# Shaping a nanobody against a Streptomyces protein

The target is a Streptomyces protein, or possibly one domain of it, annotated as "polyketide cyclase / dehydrase and lipid transport". The binding site spans strands, loops and short helical stretches, mixing acidic side chains with arginines and hydrophobic patches.

Target sequence: MSADDEPLYAAEFAPVEGGRVTIRTRDYGTVVLDEPDWCNGRHMQGGFREDIQHQSADVDMTFNVGQATGPATLLSSYLQLRPFSPTRPDLLMSVEFSDQDVALDPAGLDALAAALVEHACVVRHAARRLAVLRETGR

Starting nanobody: QVQLVESGGGLVQPGGSLRLSCVDSRSFFSLHLMNWYRQAPGKERELVAALYISGKTDYADSVKGRFTISRDNAKNTVYLQMRDLKPEDTAVYYCNLYRYGREGDNPWGQGTQVTVSS

Predicted structure:
Amino acid sequence: MSADDEPLYAAEFAPVEGGRVTIRTRDYGTVVLDEPDWCNGRHMQGGFREDIQHQSADVDMTFNVGQATGPATLLSSYLQLRPFSPTRPDLLMSVEFSDQDVALDPAGLDALAAALVEHACVVRHAARRLAVLRETGR
Amino acid sequence: QVQLVESGGGLVQPGGSLRLSCVDSRSFFSLHLMNWYRQAPGKERELVAALYISGKTDYADSVKGRFTISRDNAKNTVYLQMRDLKPEDTAVYYCNLYRYGREGDNPWGQGTQVTVSS
Repeated sequence: MSADDEPLYAAEFAPVEGGRVTIRTRDYGTVVLDEPDWCNGRHMQGGFREDIQHQSADVDMTFNVGQATGPATLLSSYLQLRPFSPTRPDLLMSVEFSDQDVALDPAGLDALAAALVEHACVVRHAARRLAVLRETGR
Repeated sequence: QVQLVESGGGLVQPGGSLRLSCVDSRSFFSLHLMNWYRQAPGKERELVAALYISGKTDYADSVKGRFTISRDNAKNTVYLQMRDLKPEDTAVYYCNLYRYGREGDNPWGQGTQVTVSS
């Protein structure tokens, strides 16, 4: 049995101790990081350094569309930090919706909020117009 | 919710090849670690291939050099190309995405049966 025949990444998450997490990697040995207060504490061991990340709990926007399987998730968001990413090491908010996913900074989140507020107004106006149309038969 | 559908299994003779597919109409494969697992009768499910967010891949020793995991982001599809199949590869194969901190969002699918026999 060769010393190079290590198993795939471990199923158990790396433990968080004293505000730090210690993560084994395949390509960089053991990496010790500060554990942010917002992190959910779940860190895979045995992967690559580049793939180390901190992730918050999800915040889901759901809407009950009357389906037997329950409400639909319209948008899901969470903080994500990949400190060793060669392209995106910044703390960002990952937002998943429809068939898209984006990573947003604070300005991007402000833009998303503005779009959501504007469309809420559109839906409100549509509800009022629909009520009038139904009542007048027009 | 993520709904993964595996396909491409079948009956094949030793030394043969199969390509398994994993498709999800709502998947965000580029944000997640994508895995293939297998479970033989009477055995525990085992991880056989991993495709990391970075694009790096890794394999169980029993399949290294014979199996290749890949993805096509335009089709939201992850593949497992299996070559030089052996009777010990007989199992139900499952794909799953690994989303940190959200284990309950990734239910197992039905899987796809691979049977290698002469």

Residues are numbered sequentially along each chain, not by an antibody scheme. Every structure and outcome here is a computed prediction, untested at the bench. Each variant is compared with its parent, the best design so far, and mutations are always in the binder.

1. If S30M+I53V+S54T+K56R were made, would the binder lose grip on the target? In CDR1, S30 grazes target D101. In CDR2, I53 and S54 hydrogen-bond to target D51, while K56 lies against target F48 and pairs with E50. Result: Yes, its predicted grip loosens. No reliable pose emerges. Disturbing the polar contacts around target E50 and D51 is one possibility, but no single mutation can be blamed.

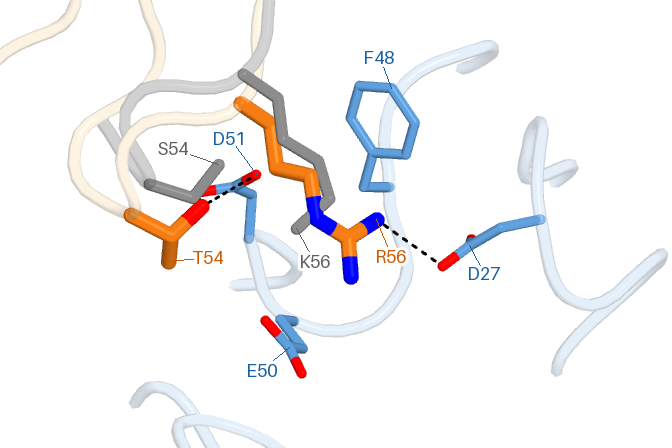
S54T and K56R near target F48, E50 and D51, with old side chains in gray, new ones in orange and target residues in blue. Dashes in these pictures mark polar contacts in a single prediction; only those that persist from model to model count as bonds in the text.

2. Does A50W damage binding? A50, in CDR2, only brushes target Y9. Result: It doesn't; predicted binding is stable, and the parent stays. The tryptophan merely grazes target L8, while binder L47 loses its contact there, so the added bulk seems to buy nothing.

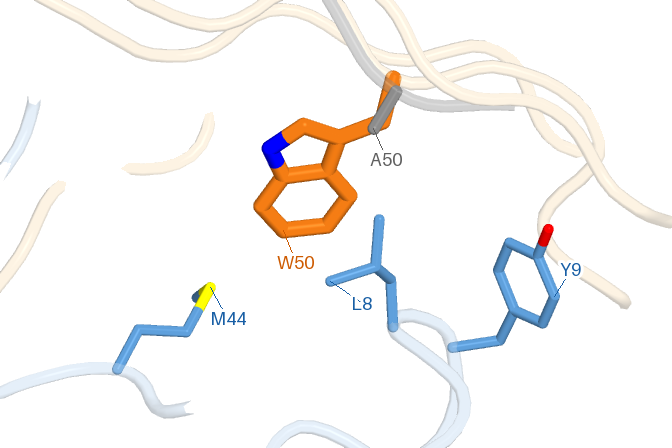
A50W with target L8, Y9 and M44.

3. Does G101Y weaken the interaction? G101, in CDR3, lies at the edge of target N40 and R42. Result: No, the modelled interaction is essentially unaffected, and the mutation is dropped. The tyrosine rests against target R42, H43, M44, Q53 and Q55, and makes a backbone hydrogen bond with N40. Binder Y100 loses target Q53, which may offset part of the gain.

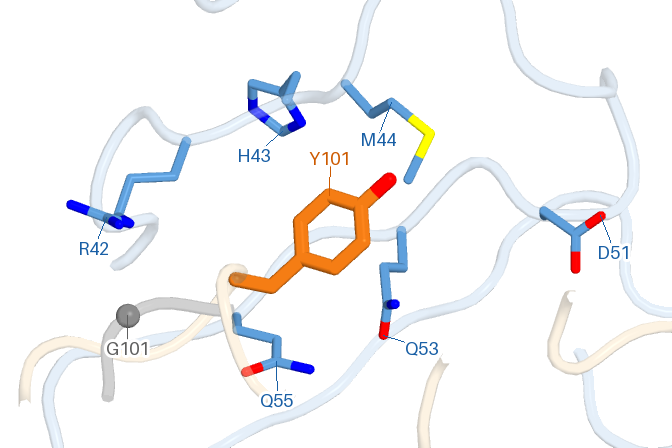
G101Y with target R42, H43, M44, Q53 and Q55, the old binder overlaid on the new pose.

4. Would R102Y cost the binder its grip? R102, in CDR3, forms a salt bridge with target D58 and a hydrogen bond with S76. Result: No, the predicted grip stays about the same, and arginine is kept. Tyrosine still leans on target D58 but loses both polar bonds, suggesting that neither is essential.

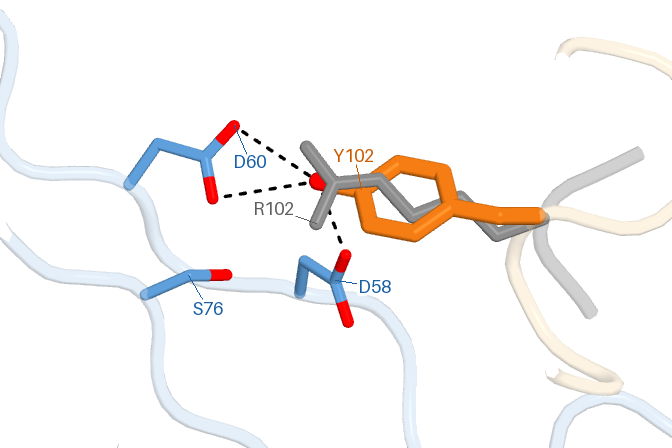
R102Y with target D58, D60 and S76.

5. Is binding damaged by Y52H+Y59L+Y100R+G101E? In CDR2, Y52 nestles among target Y9, M44, G47, F48 and D51, and Y59 skims L8. In CDR3, Y100 contacts target M44 and Q53, and G101 grazes N40 and R42. Result: It is; predicted binding suffers. The variant has no dependable pose. Replacing two well-packed tyrosines with more polar residues could be responsible, though the effects cannot be separated.

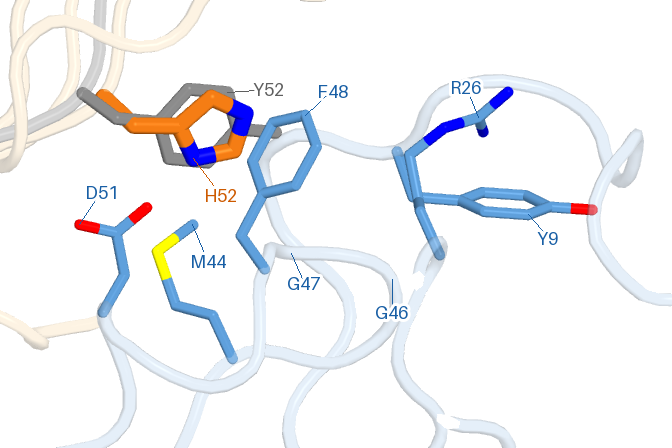
Y52H with target Y9, M44, G47, F48 and D51.

6. Does N35D weaken the interaction? N35, in CDR1, hydrogen-bonds to target Y9. Result: No, the computed interaction hardly changes, and the parent stands. Aspartate keeps the bond and sits against the tyrosine, probably because either side chain can accept a hydrogen bond from its hydroxyl.

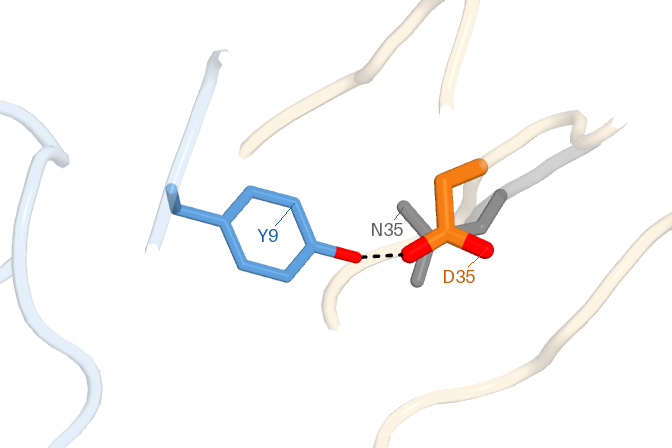
N35D with target Y9.

7. If R102K were made, would the grip slip? The parent's arginine engages target D58 and S76. Result: No, the expected grip is about the same, so arginine stays again. Lysine still touches target D58 but forms its salt bridge with D60. Together with the tyrosine variant, this suggests a tolerant position.

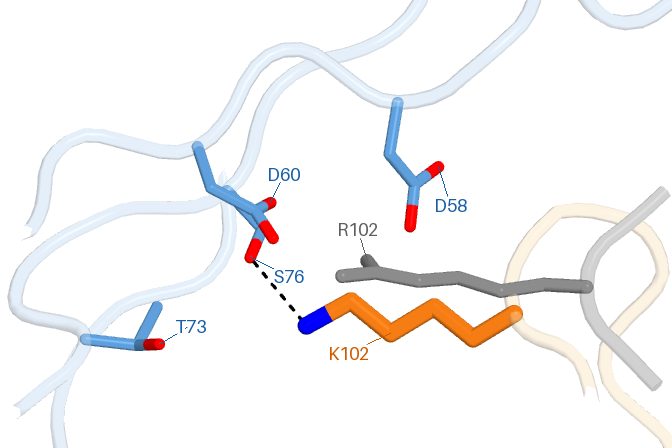
R102K with target D58, D60 and S76.

8. Does Y100L harm binding? Y100 lies against target M44 and Q53. Result: It doesn't; predicted binding improves, and this becomes the parent. Leucine contacts target F13, Q53 and Q55 and makes a backbone hydrogen bond with R42. New hydrogen bonds also join binder G101 to target Q55 and binder H32 to target D101. The smaller hydrophobic side chain may let CDR3 settle more closely.

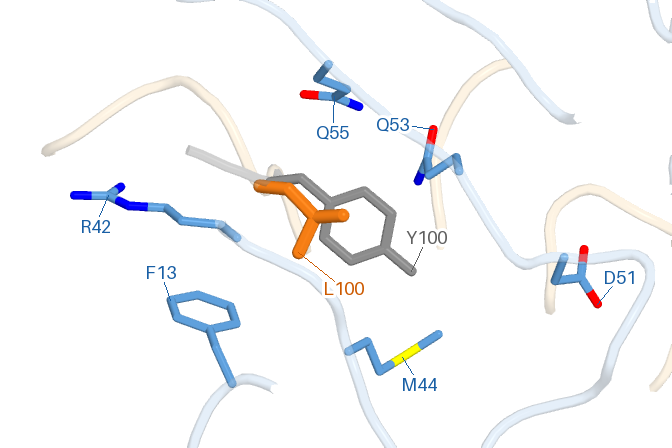
Y100L with target F13, R42, M44, Q53 and Q55.

9. Does D58A weaken the interaction? The binder's D58, in CDR2, forms a salt bridge with target R26. Result: No, the predicted interaction tightens, and the mutation is carried forward. Alanine still touches target R26, without the charge pair. Binder K64 gains a hydrogen bond to the backbone of target D4, and binder F28 and Y98 meet target E96 and F13. Meanwhile, binder L33 and N35 let go of target Y9, and binder H32 of target D101. These trades don't clearly explain the gain.

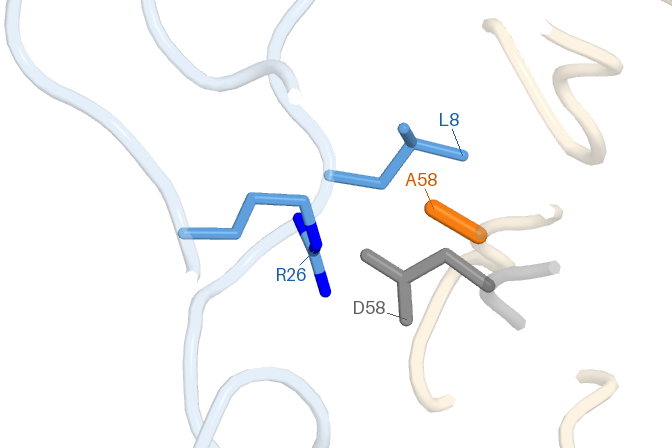
D58A with target L8 and R26.

10. Would L31N loosen the binder's hold? L31, in CDR1, rests against the acidic target residues E96 and D101. Result: No, its modelled hold tightens, giving a new parent. Asparagine hydrogen-bonds to Y78, Q80 and S94 on the target's strands, and binder E103 regains a salt bridge with target R42. An amide can both donate and accept hydrogen bonds, which likely suits this polar surface better than leucine.

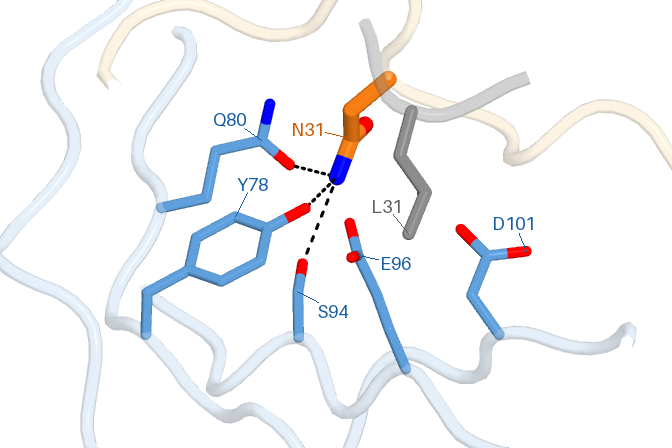
L31N with target Y78, Q80, S94, E96 and D101.

11. Does Y52T+T57R+A58V+Y98S damage binding? In CDR2, Y52 covers target G47, F48 and D51, T57 brushes F48, and A58 touches R26. In CDR3, Y98 contacts target M44. Result: It does; predicted binding suffers, and the parent stays. Threonine keeps target F48 and bonds to D51, and valine moves to L8 and F48, but R57 and S98 find no lasting partner. Despite some new contacts elsewhere, binder L47, I53 and K64 lose theirs with target L8, D51 and D4. Removing the two aromatic rings may be the cost, though neither change is tested alone.

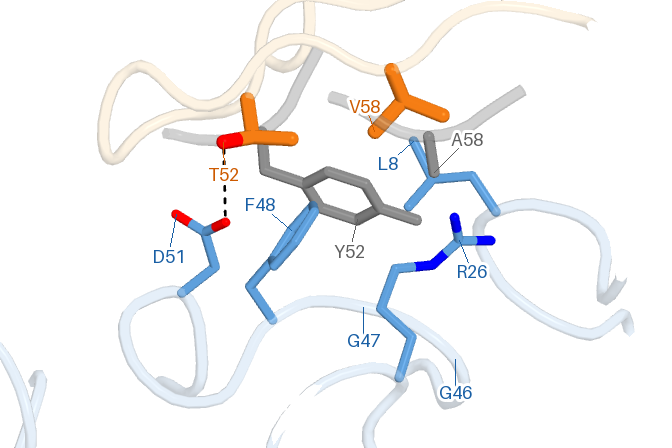
Y52T and A58V with target L8, R26, G47, F48 and D51.

12. Does E103D weaken the interaction? E103, in CDR3, pairs with target R42. Result: No, the predicted interaction is essentially unaffected, and glutamate remains. The shorter aspartate hardly reaches the arginine, so this salt bridge appears to contribute little.

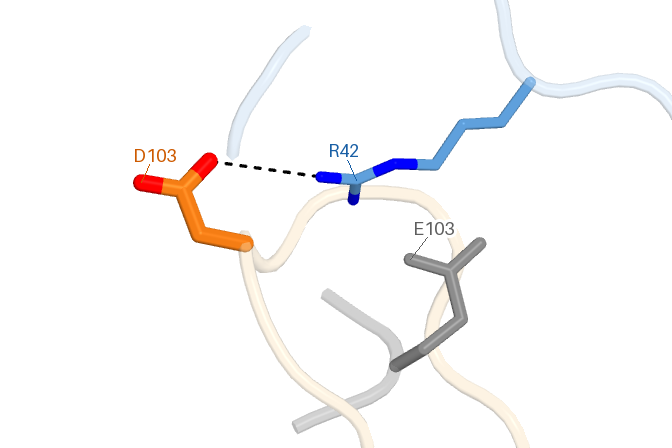
E103D with target R42, the old binder overlaid on the new pose.

13. If F28L+I53V+Y98V+E103D were made, would the binder lose grip? F28, in CDR1, now has no consistent partner. I53 makes a backbone hydrogen bond with target D51, Y98 contacts target M44, and E103 pairs with target R42. Result: No, its predicted grip tightens, and all four mutations are carried forward. L28 lies along target D99, Q100 and D101. V53 keeps its bond and adds contact with target R82, to which binder N31 now hydrogen-bonds. V98 and D103 retain their predecessors' partners. The new contacts may explain the gain, but no one mutation can take the credit.

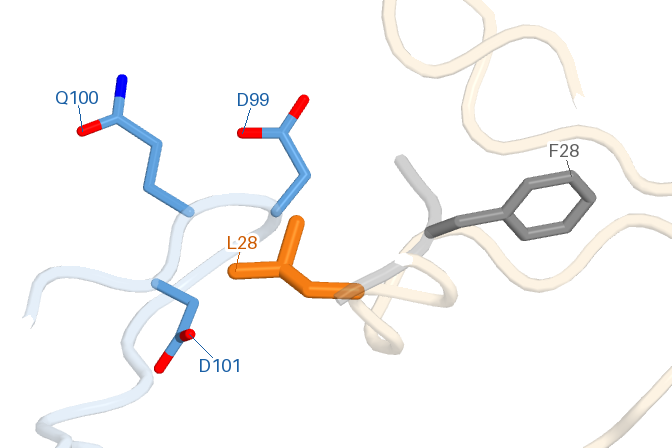
F28L with target D99, Q100 and D101.

14. Is L33W harmful to binding? L33, in CDR1, sits against target M44. Result: It is; computed binding suffers, so leucine stays. Tryptophan keeps target M44 and also reaches G47. The contacts alone don't account for the drop, though the large ring may crowd this loop.

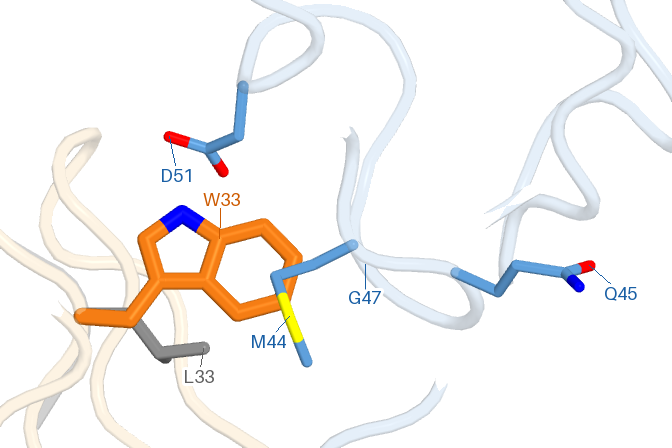
L33W with target M44, Q45, G47 and D51.

15. Does R26E weaken the interaction? The binder's R26, in CDR1, makes no sustained contact with the target. Result: No, the modelled interaction is about the same, and the parent stands. Glutamate only skims target S98, so charge probably matters little at this peripheral position.

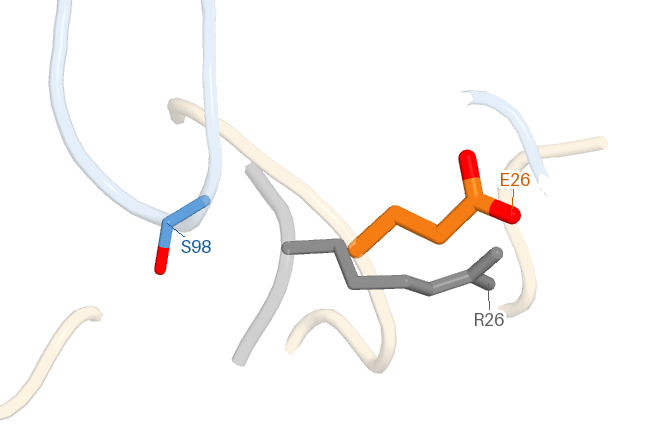
R26E with target S98.

16. Would Y59L cost the binder its grip? Y59 just grazes target L8. Result: No, the predicted grip stays about the same, and the mutation is not kept. Leucine is equally marginal against target L8. Elsewhere, binder H32 gains a hydrogen bond to target Y78, while binder L28 loses target D99, Q100 and D101, changes that may roughly cancel.

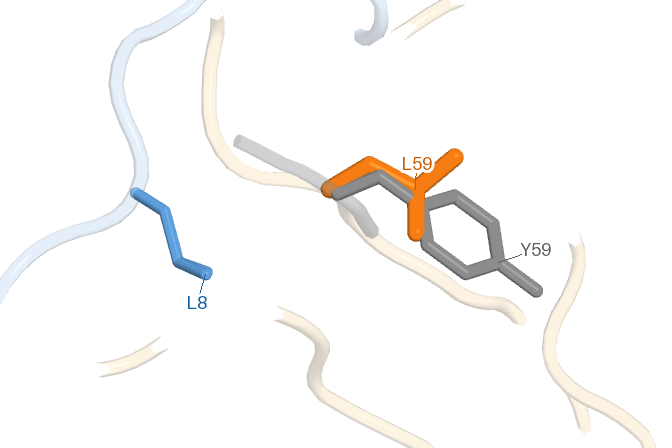
Y59L with target L8.

The best design overall is variant 13, which carries F28L+L31N+I53V+D58A+Y98V+Y100L+E103D. It is predicted to bind far better than the starting nanobody, with a confidently modelled interface.

Final sequence: QVQLVESGGGLVQPGGSLRLSCVDSRSLFSNHLMNWYRQAPGKERELVAALYVSGKTAYADSVKGRFTISRDNAKNTVYLQMRDLKPEDTAVYYCNLVRLGRDGDNPWGQGTQVTVSS

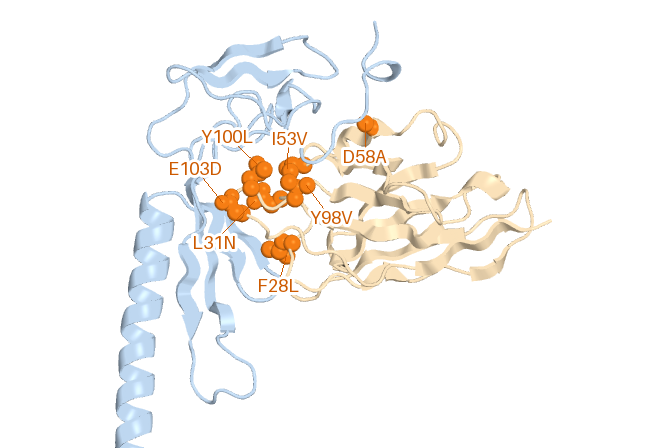
The final complex, with the target in pale blue, the binder in pale orange and side chains that differ from the start as orange spheres.

So what does this target want? In CDR1, the predictions favor a small polar side chain at binder position 31, where asparagine bonds to target Y78, Q80 and R82, beside H32 bonding to target E96. Around target M44, they favor medium-sized hydrophobic residues: the best design has L33, V98 and L100, with both leucines supported by single-mutation comparisons.

In CDR2, the favored design keeps aromatic Y52 against target G47 and F48, hydrogen bonds from positions 53 and 54 to target D51, and positive K56 by target E50. These positions change only in groups, so their individual worth is uncertain. At binder position 58, alanine is preferred to aspartate.

In CDR3, binder R99 and R102 face the target's acidic D58, D60 and E96, and binder D103 faces target R42, although the salt bridges from positions 102 and 103 look dispensable. The predictions argue against tryptophan at binder position 33 and, more tentatively, against replacing Y52 with a smaller polar residue. Extra bulk at binder positions 50 and 101 brings no predicted benefit.